# Replacements in a nanobody designed against pyridoxamine 5'-phosphate oxidase

The target was pyridoxamine 5'-phosphate oxidase from Actinomycetes.

Target sequence: MSVKVDLDRLSGTLADFTFAYLVTVGDDFRAHTVAVSPVLSGGTFDVGPVGNGTRRNTSAHPDVTLVWPPHDPGGHSLIVDGRGRVDGDAVTVTPVGAVLHRPAPT

Starting nanobody (VHH), numbered sequentially along the chain: QVQLQESGGGLVQPGGSLRLSCAASGSDFSVLVVGWYRQTPGNQRELVATINDRGGANYADSLKGRFTISRENAENTVYLQMNSLKPEDTAIYYCKYDVTDDDGRLSEYWGQGTQVTVSS

Predicted structure:
């Protein structure tokens, strides 16, 4: 179950989360997933330094996704789709859409 | 490989304070998140607090204001300051380090646990 999150309210939503996975895609269509601690400032995520593979993927395919997993079982994940940009060793992500996702109750 | 040592637990009276510490040793790792968890017999471990490598801290709602997580970058050590302790805070407290390698892959490491007992 997914609920849209207004981008203006991301900072409040992020308070419930500690780290994310940055998902990028290479020319081979394989997802590359790395753990990061993104910081939101001025509407853009500073993902911080990442490895060469992530930077190459981001440069070639700037449509990327950040996924904050839930703290507790059954909690919400925050999923942010955005446009990535490489700056030196680091990546920044400009959000284009965000959702909170929760598995159906069992 | 990462090795963790918790310390600072013990017996304290209600209303008292303790400071837990968790020191990490090893090589070839970067710390992403450190958390404190606690467990009582017959129950699952529950989150107490986390702190990430950017200084962002999160707390379980019921503990907010009484407990403070902090870190010392130079010592690779994380602390949990516990104030205004209550008998229901009695538990084994575990630290967990979530670390990344050069490829950004996440690994978790748990401490052995330190007992906190709040009793008059």
């Amino acid at each position: 179950m997914s609920v849209k999150v207004d981008l203006d309210r991301l900072s409040g939503t992020l308070a419930d989360f500690t780290f994310a996975y940055l998902v990028t895609v290479g020319d081979d269509f394989r997802a590359h997933t790395v753990a990061v601690s993104p910081v939101l400032s001025g509407g853009t995520f500073d993902v911080g330094p990442v490895g060469n593979g992530t930077r190459r993927n981001t440069s070639a395919h700037p449509d990327v996704t950040l996924v904050w997993p839930p703290h507790d079982p059954g909690g919400h994940s925050l999923i942010v789709d955005g446009r990535g940009r490489v700056d030196g060793d680091a990546v920044t992500v400009t959000p284009v859409g965000a959702v909170l996702h929760r598995p159906a109750p069992t | 490989q990462v090795q963790l040592q918790e310390s600072g637990g013990g017996l304290v009276q209600p209303g008292g304070s303790l400071r837990l510490s968790c020191a990490a040793s090893g090589s070839d790792f970067s710390v992403l998140v450190v958390g404190w968890y606690r467990q009582t017999p017959g129950n699952q471990r529950e989150l107490v607090a986390t702190i990430n490598d950017r200084g962002g801290a999160n707390y379980a709602d019921s503990l907010k204001g009484r407990f403070t997580i902090s870190r010392e970058n130079a010592e690779n050590t994380v602390y949990l300051q516990m104030n205004s302790l209550k008998p229901e805070d009695t538990a084994i407290y575990y630290c967990k380090y979530d670390v990344t390698d050069d490829d950004g892959r996440l690994s978790e490491y748990w401490g052995q646990g330190t007992q906190v007992t709040v009793s008059s």

All structures and outcomes described here came from computational prediction, and none was measured in an assay.

## The CDR2 and CDR3 loops

After N52Y and D53S were made together in CDR2, the binder showed a large predicted loss in affinity relative to the starting design, which served as the parent. In the parent, binder N52 hydrogen-bonded to the backbone of target T18, and binder D53 to target S37. The variant could not be placed on the target with confidence. Tyrosine may have been too bulky for the first site, or serine too short for the second, but their effects could not be separated. Neither replacement was kept.

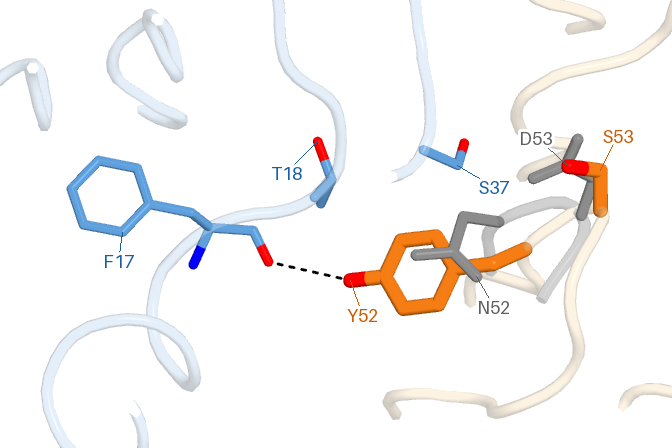
Binder replacements N52Y and D53S beside target F17, T18 and S37, with old side chains in gray, new ones in orange and target residues in blue. Only one of the repeated predictions is pictured each time, with dashes for its possible hydrogen bonds; some don't hold up in repeat predictions, and the text doesn't count them.

Carrying D98I and R105Q in CDR3, the binder was predicted to bind the target far less readily than the parent. Neither original residue had a steady contact with the target, and the variant had no reliable binding pose, so the contacts did not explain the loss. An indirect effect on the shape of the loop was one possibility. The starting design remained the parent.

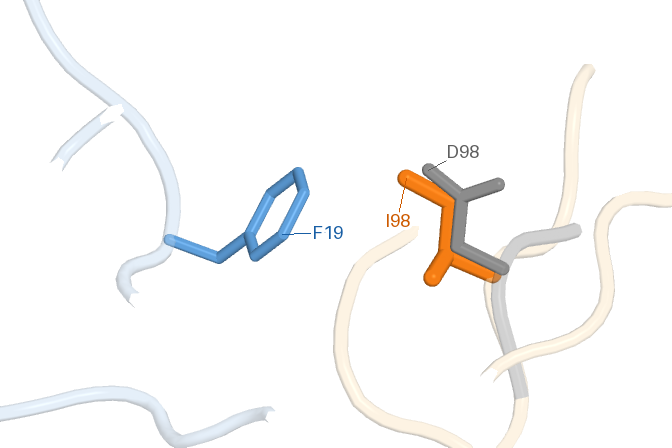
Binder replacement D98I, shown with target F19.

With G104L introduced in CDR3, the predicted affinity held roughly steady. Binder G104 had formed a backbone-to-backbone hydrogen bond with target A35. In the variant that bond was absent, and the leucine side chain lay against target V34. A new hydrophobic contact may thus have offset the missing polar one. The replacement was not adopted from this variant.

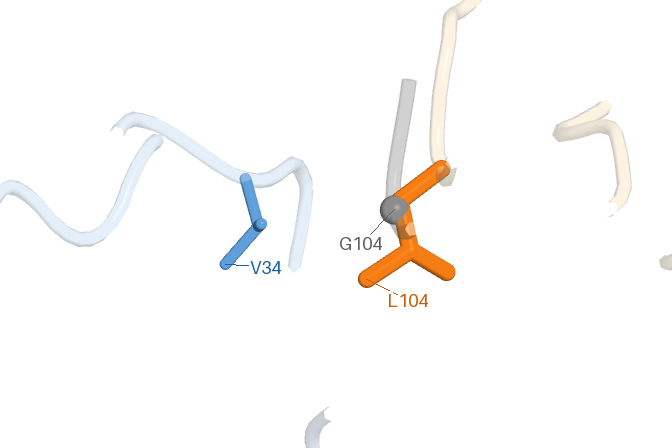
Binder replacement G104L, shown with target V34.

With D98Y, predicted binding improved. Whereas the aspartate had made no lasting contact with the target, binder Y98 packed against target F19, a residue that binder L32, V33 and L106 had already contacted in the parent. The longer, aromatic side chain probably extended the nonpolar surface around that ring. Isoleucine, tried earlier at this position, is also nonpolar but has less reach, although the accompanying R105Q prevented a clean comparison. The D98Y variant became the parent.

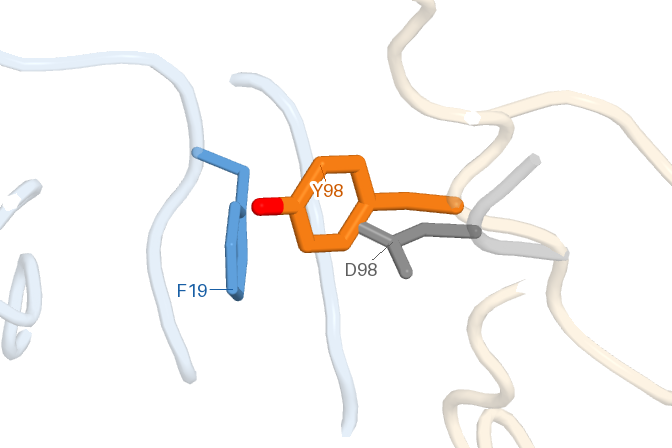
Binder replacement D98Y, shown with target F19.

The variant combining G56K in CDR2 with G104L in CDR3, set against this parent, was predicted to be a stronger binder. Binder G56 had lacked a steady partner, whereas K56 hydrogen-bonded to the backbone of target L14 and F17. These lie where a target helix gives way to a loop, a setting in which exposed carbonyls often suit a lysine amine. Binder L104 packed against target V34 and V50, and this time the backbone hydrogen bond with target A35 was preserved. Elsewhere, binder N58 shifted its hydrogen bond from the backbone of target F17 to that of A15.

The earlier neutral result for G104L pointed toward the lysine as a source of the gain. However, the leucine now sat in a different background and made different contacts, so neither replacement could be given sole credit. Both were carried forward alongside D98Y.

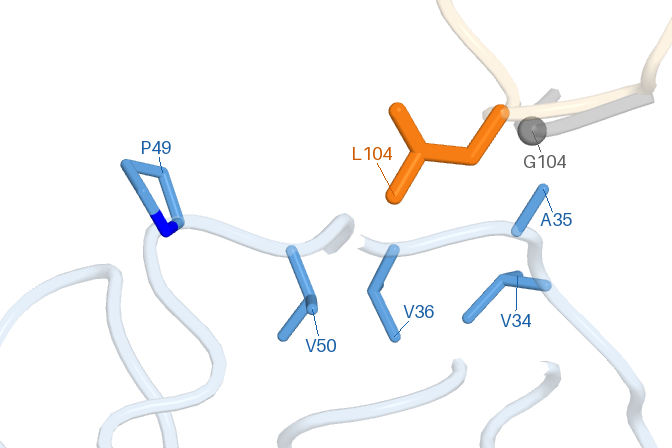
Binder replacement G104L, shown with target V34, A35, V36, P49 and V50.

## CDR2 and the patch around target F19

Against the new parent, the D53N variant roughly tied on predicted affinity. Binder N53 hydrogen-bonded to target S37, as D53 had. Aspartate and asparagine are close in size and can each pair with a serine, which suggested that hydrogen bonding mattered more here than the negative charge. The parent retained D53.

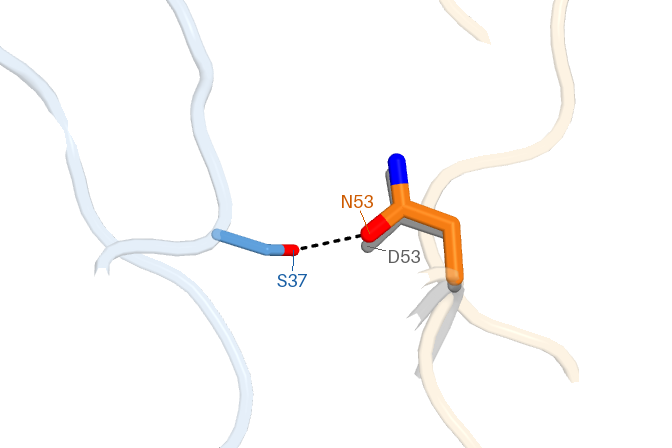
Binder replacement D53N, shown with target S37.

After L32W in CDR1 and L106D in CDR3, the binder showed a large loss in computed affinity relative to the parent. Both leucines had rested against target F19 and A35, and binder L32 also reached target V36. No dependable pose emerged for the variant. Tryptophan could have crowded this hydrophobic patch, and aspartate would have brought a charge to it, but the pair did not reveal how much each contributed. Both were discarded.

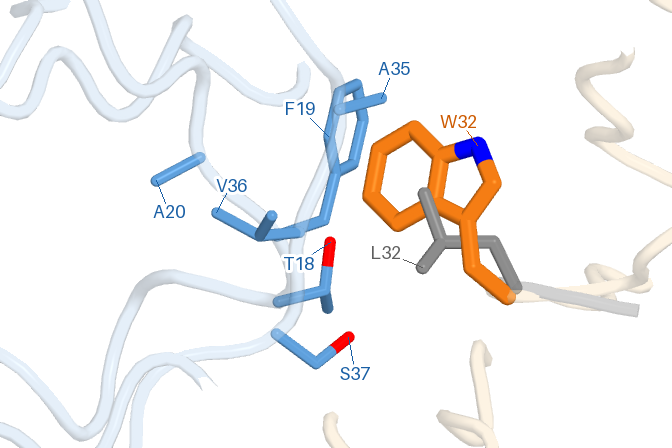
Binder replacement L32W, laid onto the parent's pose, with target T18, F19, A20, A35, V36 and S37.

Bearing K56I, the binder was expected to bind the target less readily than the parent. The hydrogen bonds from binder K56 to the backbone of target L14 and F17 disappeared, and isoleucine, whose side chain cannot donate such bonds, found no steady contact in their place. A salt bridge present in the parent, between binder R54 and target D46, was also lost. The decline may therefore have reflected both the missing amine and a wider disturbance of CDR2. K56 was retained.

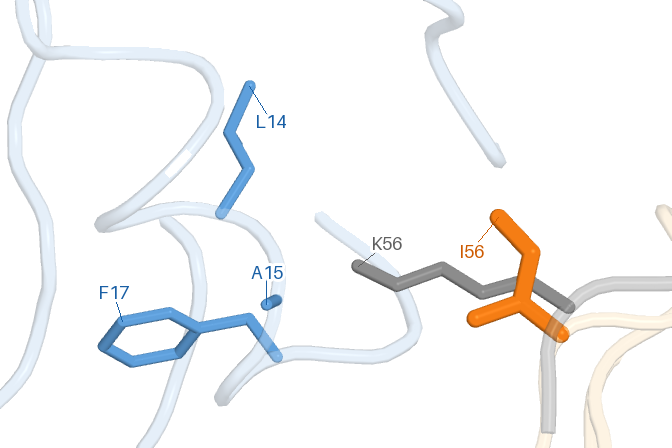
Binder replacement K56I, shown with target L14, A15 and F17.

With K56W and N58F introduced together, the modelled affinity stayed about level. Binder position 56 exchanged its hydrogen bonds to the backbone of target L14 and F17 for packing against target A15. Binder position 58 gave up its bond to the backbone of target A15 and instead lay against target D16 and H71, while binder N52 gained packing against target T18. Aromatic contacts appeared able to compensate for the polar ones in this region, though without a net benefit. The parent was unchanged.

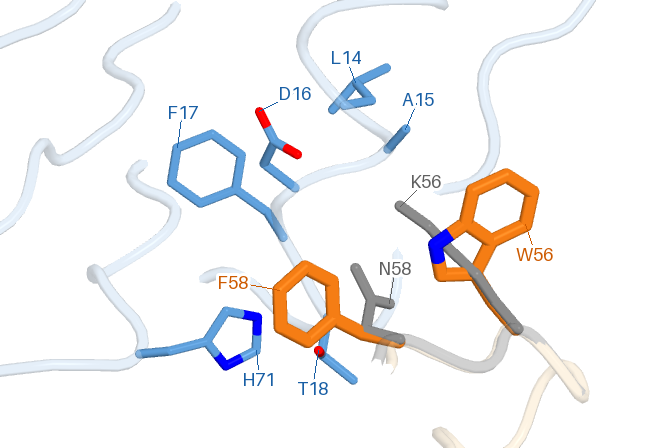
Binder replacements K56W and N58F, shown with target L14, A15, D16, F17, T18 and H71.

## Positions near target V34 and V39

In the case of D103Y in CDR3, predicted binding suffered greatly. Binder D103 only grazed target V34, and the tyrosine did no more, so direct contacts did not account for the result. The aspartate may have supported the loop conformation that presented the adjacent binder L104 to the target. The replacement was not kept.

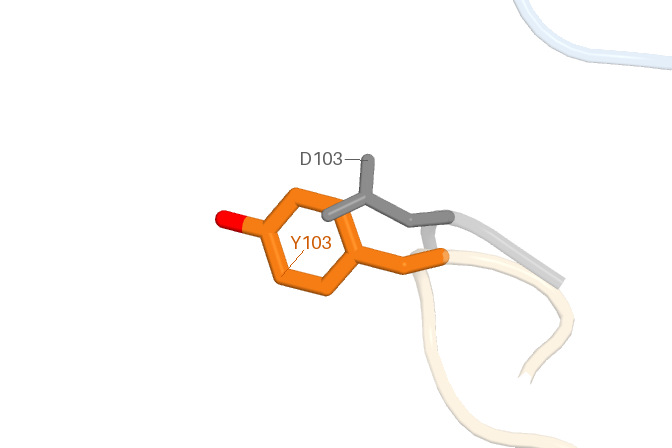
Binder replacement D103Y, with no target residue near enough to be drawn.

The D103T variant, set against the same parent, was predicted to be a much weaker binder. Threonine likewise made only marginal contact with target V34, and the salt bridge between binder R54 and target D46 was lost. Because a small polar residue fared poorly as well as a large aromatic one, bulk alone was an unlikely cause. Both replacements removed the charge of aspartate and its tendency to favor turns, either of which might have mattered. D103 stayed in place.

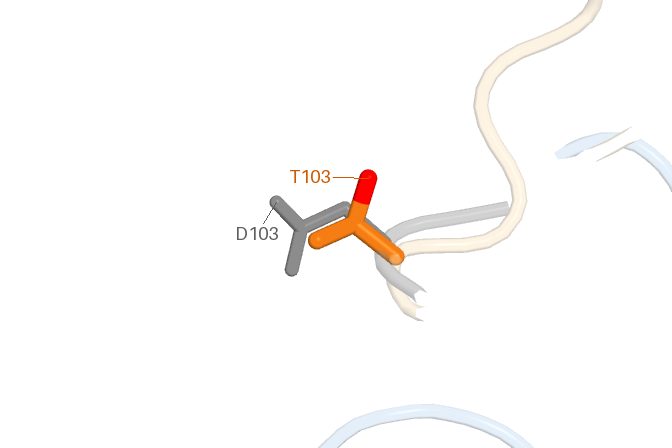
Binder replacement D103T, with no target residue close enough to appear.

Against the parent, the R54A variant lost on predicted affinity. Binder R54, in CDR2, had hydrogen-bonded to the backbone of target S37 and D46, packed against target V39 and formed the salt bridge with D46. Alanine merely brushed V39. Arginine probably suited this site because its long aliphatic stem could cover the valine while its charged tip reached polar partners.

The changes also spread across the interface. Binder L32 lost contact with target F19 and gained it with S37, the hydrogen bond to target S37 passed from binder D53 to N52, and binder Y37 took over from L47 against target H71. This rearrangement suggested that R54 helped to set the position of the whole binder. The arginine was retained.

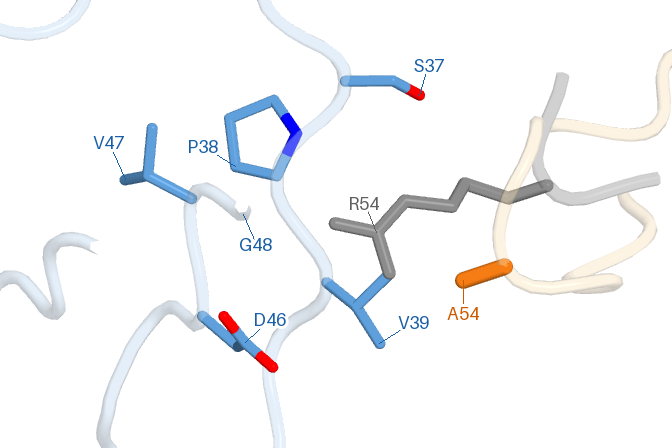
Binder replacement R54A, shown with target S37, P38, V39, D46, V47 and G48.

## CDR1 and the target strand from V34 to V36

After L32Y, the binder showed a large predicted loss in affinity relative to the parent. Binder L32 had fitted against target F19, A35 and V36, whereas the tyrosine variant could not be confidently docked. A longer, rigid ring ending in a hydroxyl may have matched this nonpolar site poorly. The replacement was rejected.

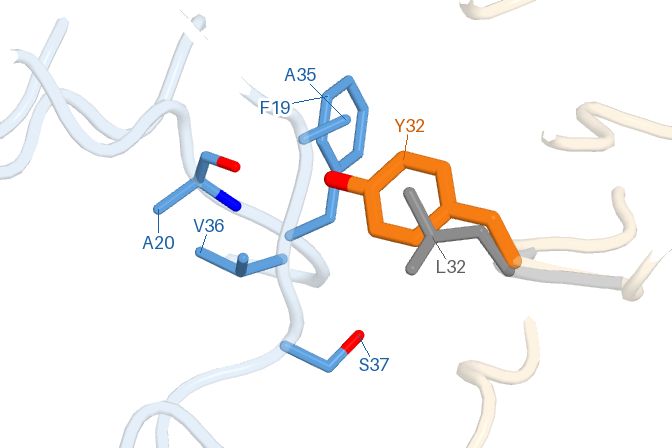
Binder replacement L32Y, laid onto the parent's pose, with target F19, A20, A35, V36 and S37.

Carrying L104V in CDR3, the binder was computed to bind the target far less readily. Binder L104 had combined packing against target V34 and V50 with a backbone hydrogen bond to target A35, and the placement of the variant was uncertain. Shorter reach alone was an incomplete explanation, since glycine had been tolerated here in earlier parents. Valine branches close to the backbone and may have hindered the conformation needed to pair with the target strand. L104 was kept.

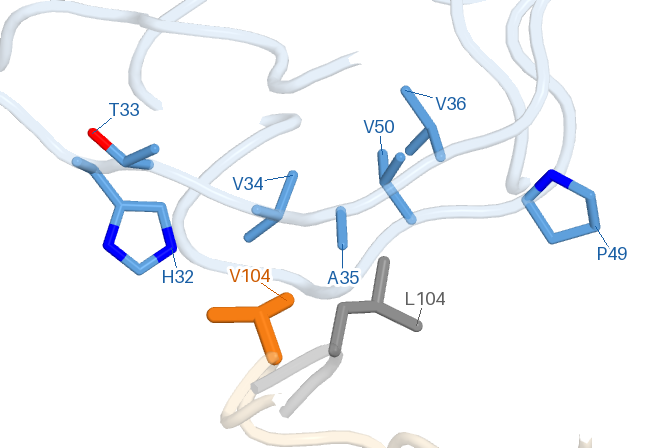
Binder replacement L104V, laid onto the parent's pose, with target H32 to V36, P49 and V50.

With L32I introduced, the predicted affinity fell sharply. The parent's packing of binder L32 against target F19, A35 and V36 gave way to a complex with no well-defined arrangement. Isoleucine matches leucine in size and is similarly hydrophobic, differing mainly in where it branches. The position therefore appeared to depend on side-chain shape, and the parent stood.

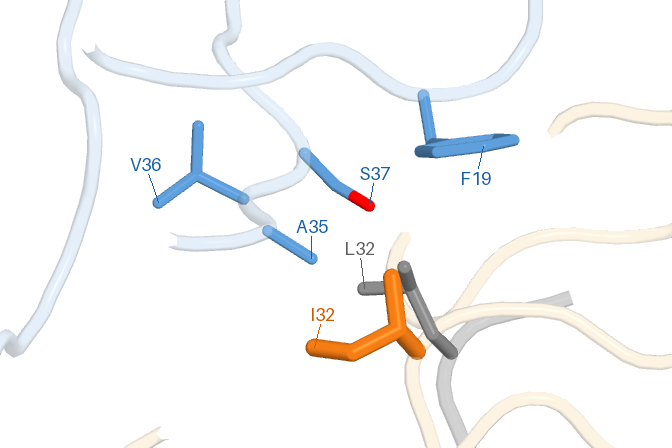
Binder replacement L32I, shown with target F19, A35, V36 and S37.

With L32W alone, modelled binding suffered severely. No trustworthy pose was obtained, possibly because the indole could not fit where leucine had met target F19, A35 and V36. This replacement was thus sufficient for a large loss like that seen when it was paired with L106D, and the separate effect of L106D remained unknown. It was not carried forward.

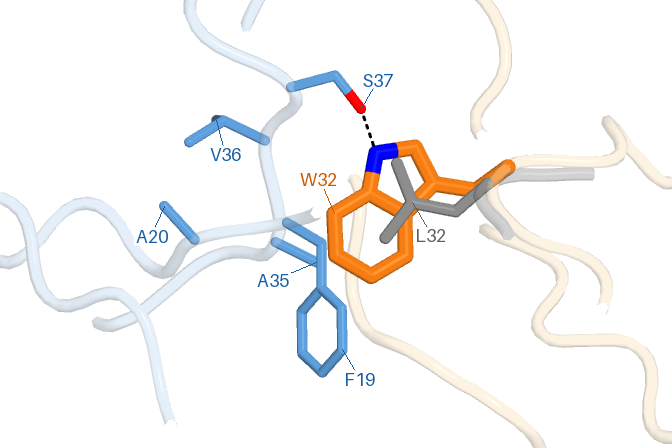
Binder replacement L32W, shown with target F19, A20, A35, V36 and S37.

The L32T variant, compared with the parent, was expected to be a far weaker binder. Its position on the target was again unresolved. Threonine is shorter and more polar than leucine and branches as isoleucine does, so it probably could not reproduce the packing against target F19, A35 and V36. Larger, smaller and equally sized residues had all fared badly at binder position 32, consistent with a close steric fit. Leucine was retained.

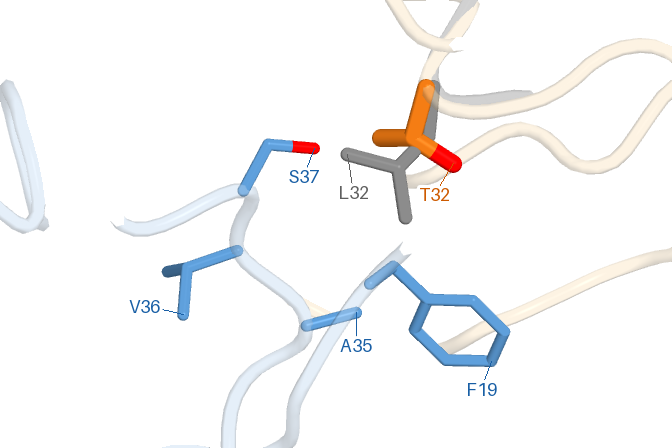
Binder replacement L32T, laid onto the parent's pose, with target F19, A35, V36 and S37.

Against the parent, the V33A variant won on predicted affinity. Binder V33, in CDR1, had packed against target T18 and F19, whereas alanine touched them only lightly. At the same time, binder T50 gained a hydrogen bond to target T18. The smaller side chain may have relieved crowding and let this target loop settle against the neighboring binder residues, even though its own contact diminished. V33A was adopted.

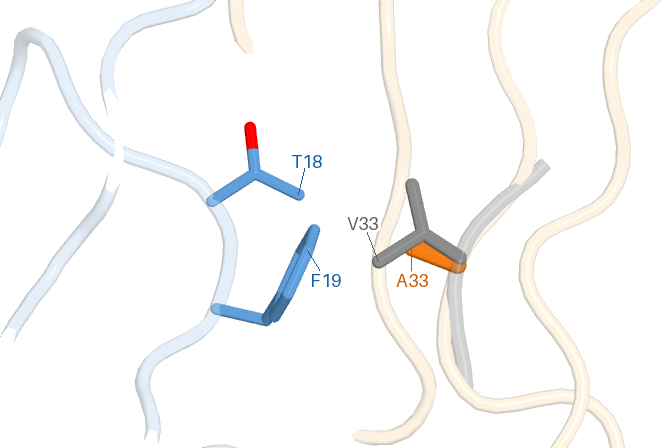
Binder replacement V33A, shown with target T18 and F19.

## The interface as a whole

The best design overall carried V33A, G56K, D98Y and G104L. It was predicted to bind far better than the starting design, and its interface was modelled with confidence.

Final sequence: QVQLQESGGGLVQPGGSLRLSCAASGSDFSVLAVGWYRQTPGNQRELVATINDRGKANYADSLKGRFTISRENAENTVYLQMNSLKPEDTAIYYCKYYVTDDDLRLSEYWGQGTQVTVSS

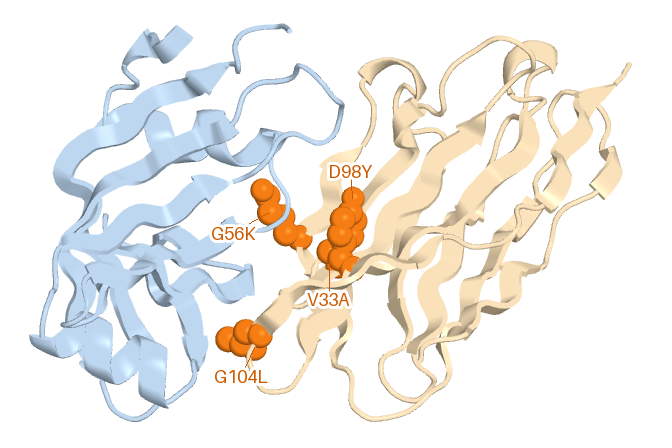
The whole final complex, with the target in pale blue, the binder in pale orange and the side chains that differ from the start as orange spheres.

The predictions favored a closely fitted hydrophobic surface around target F19 and the strand from V34 to V36. On the binder, this meant leucine at position 32, tyrosine at 98 against the phenylalanine ring, and a small residue at 33. Binder L106 completed the patch against target F19, Y21 and A35, although it was never varied alone. Leucine at binder position 104 covered target V34 and V50 while its backbone paired with A35.

Beside this patch, the predictions favored a largely polar CDR2. Binder R54 reached target D46, and binder K56 bonded to the backbone of target L14 and F17, although aromatic residues at binder positions 56 and 58 together did about as well. Either aspartate or asparagine at binder position 53 served target S37. In the final model, binder T50 and N52 hydrogen-bonded to target T18, and binder L47 and N58 engaged target H71.

The changes to avoid, according to the predictions, were aromatic or β-branched residues at binder position 32, valine at 104, isoleucine at 56, truncation of R54, and tyrosine or threonine in place of D103, despite its minimal contact with the target. The pairs N52Y with D53S and D98I with R105Q were also disfavored.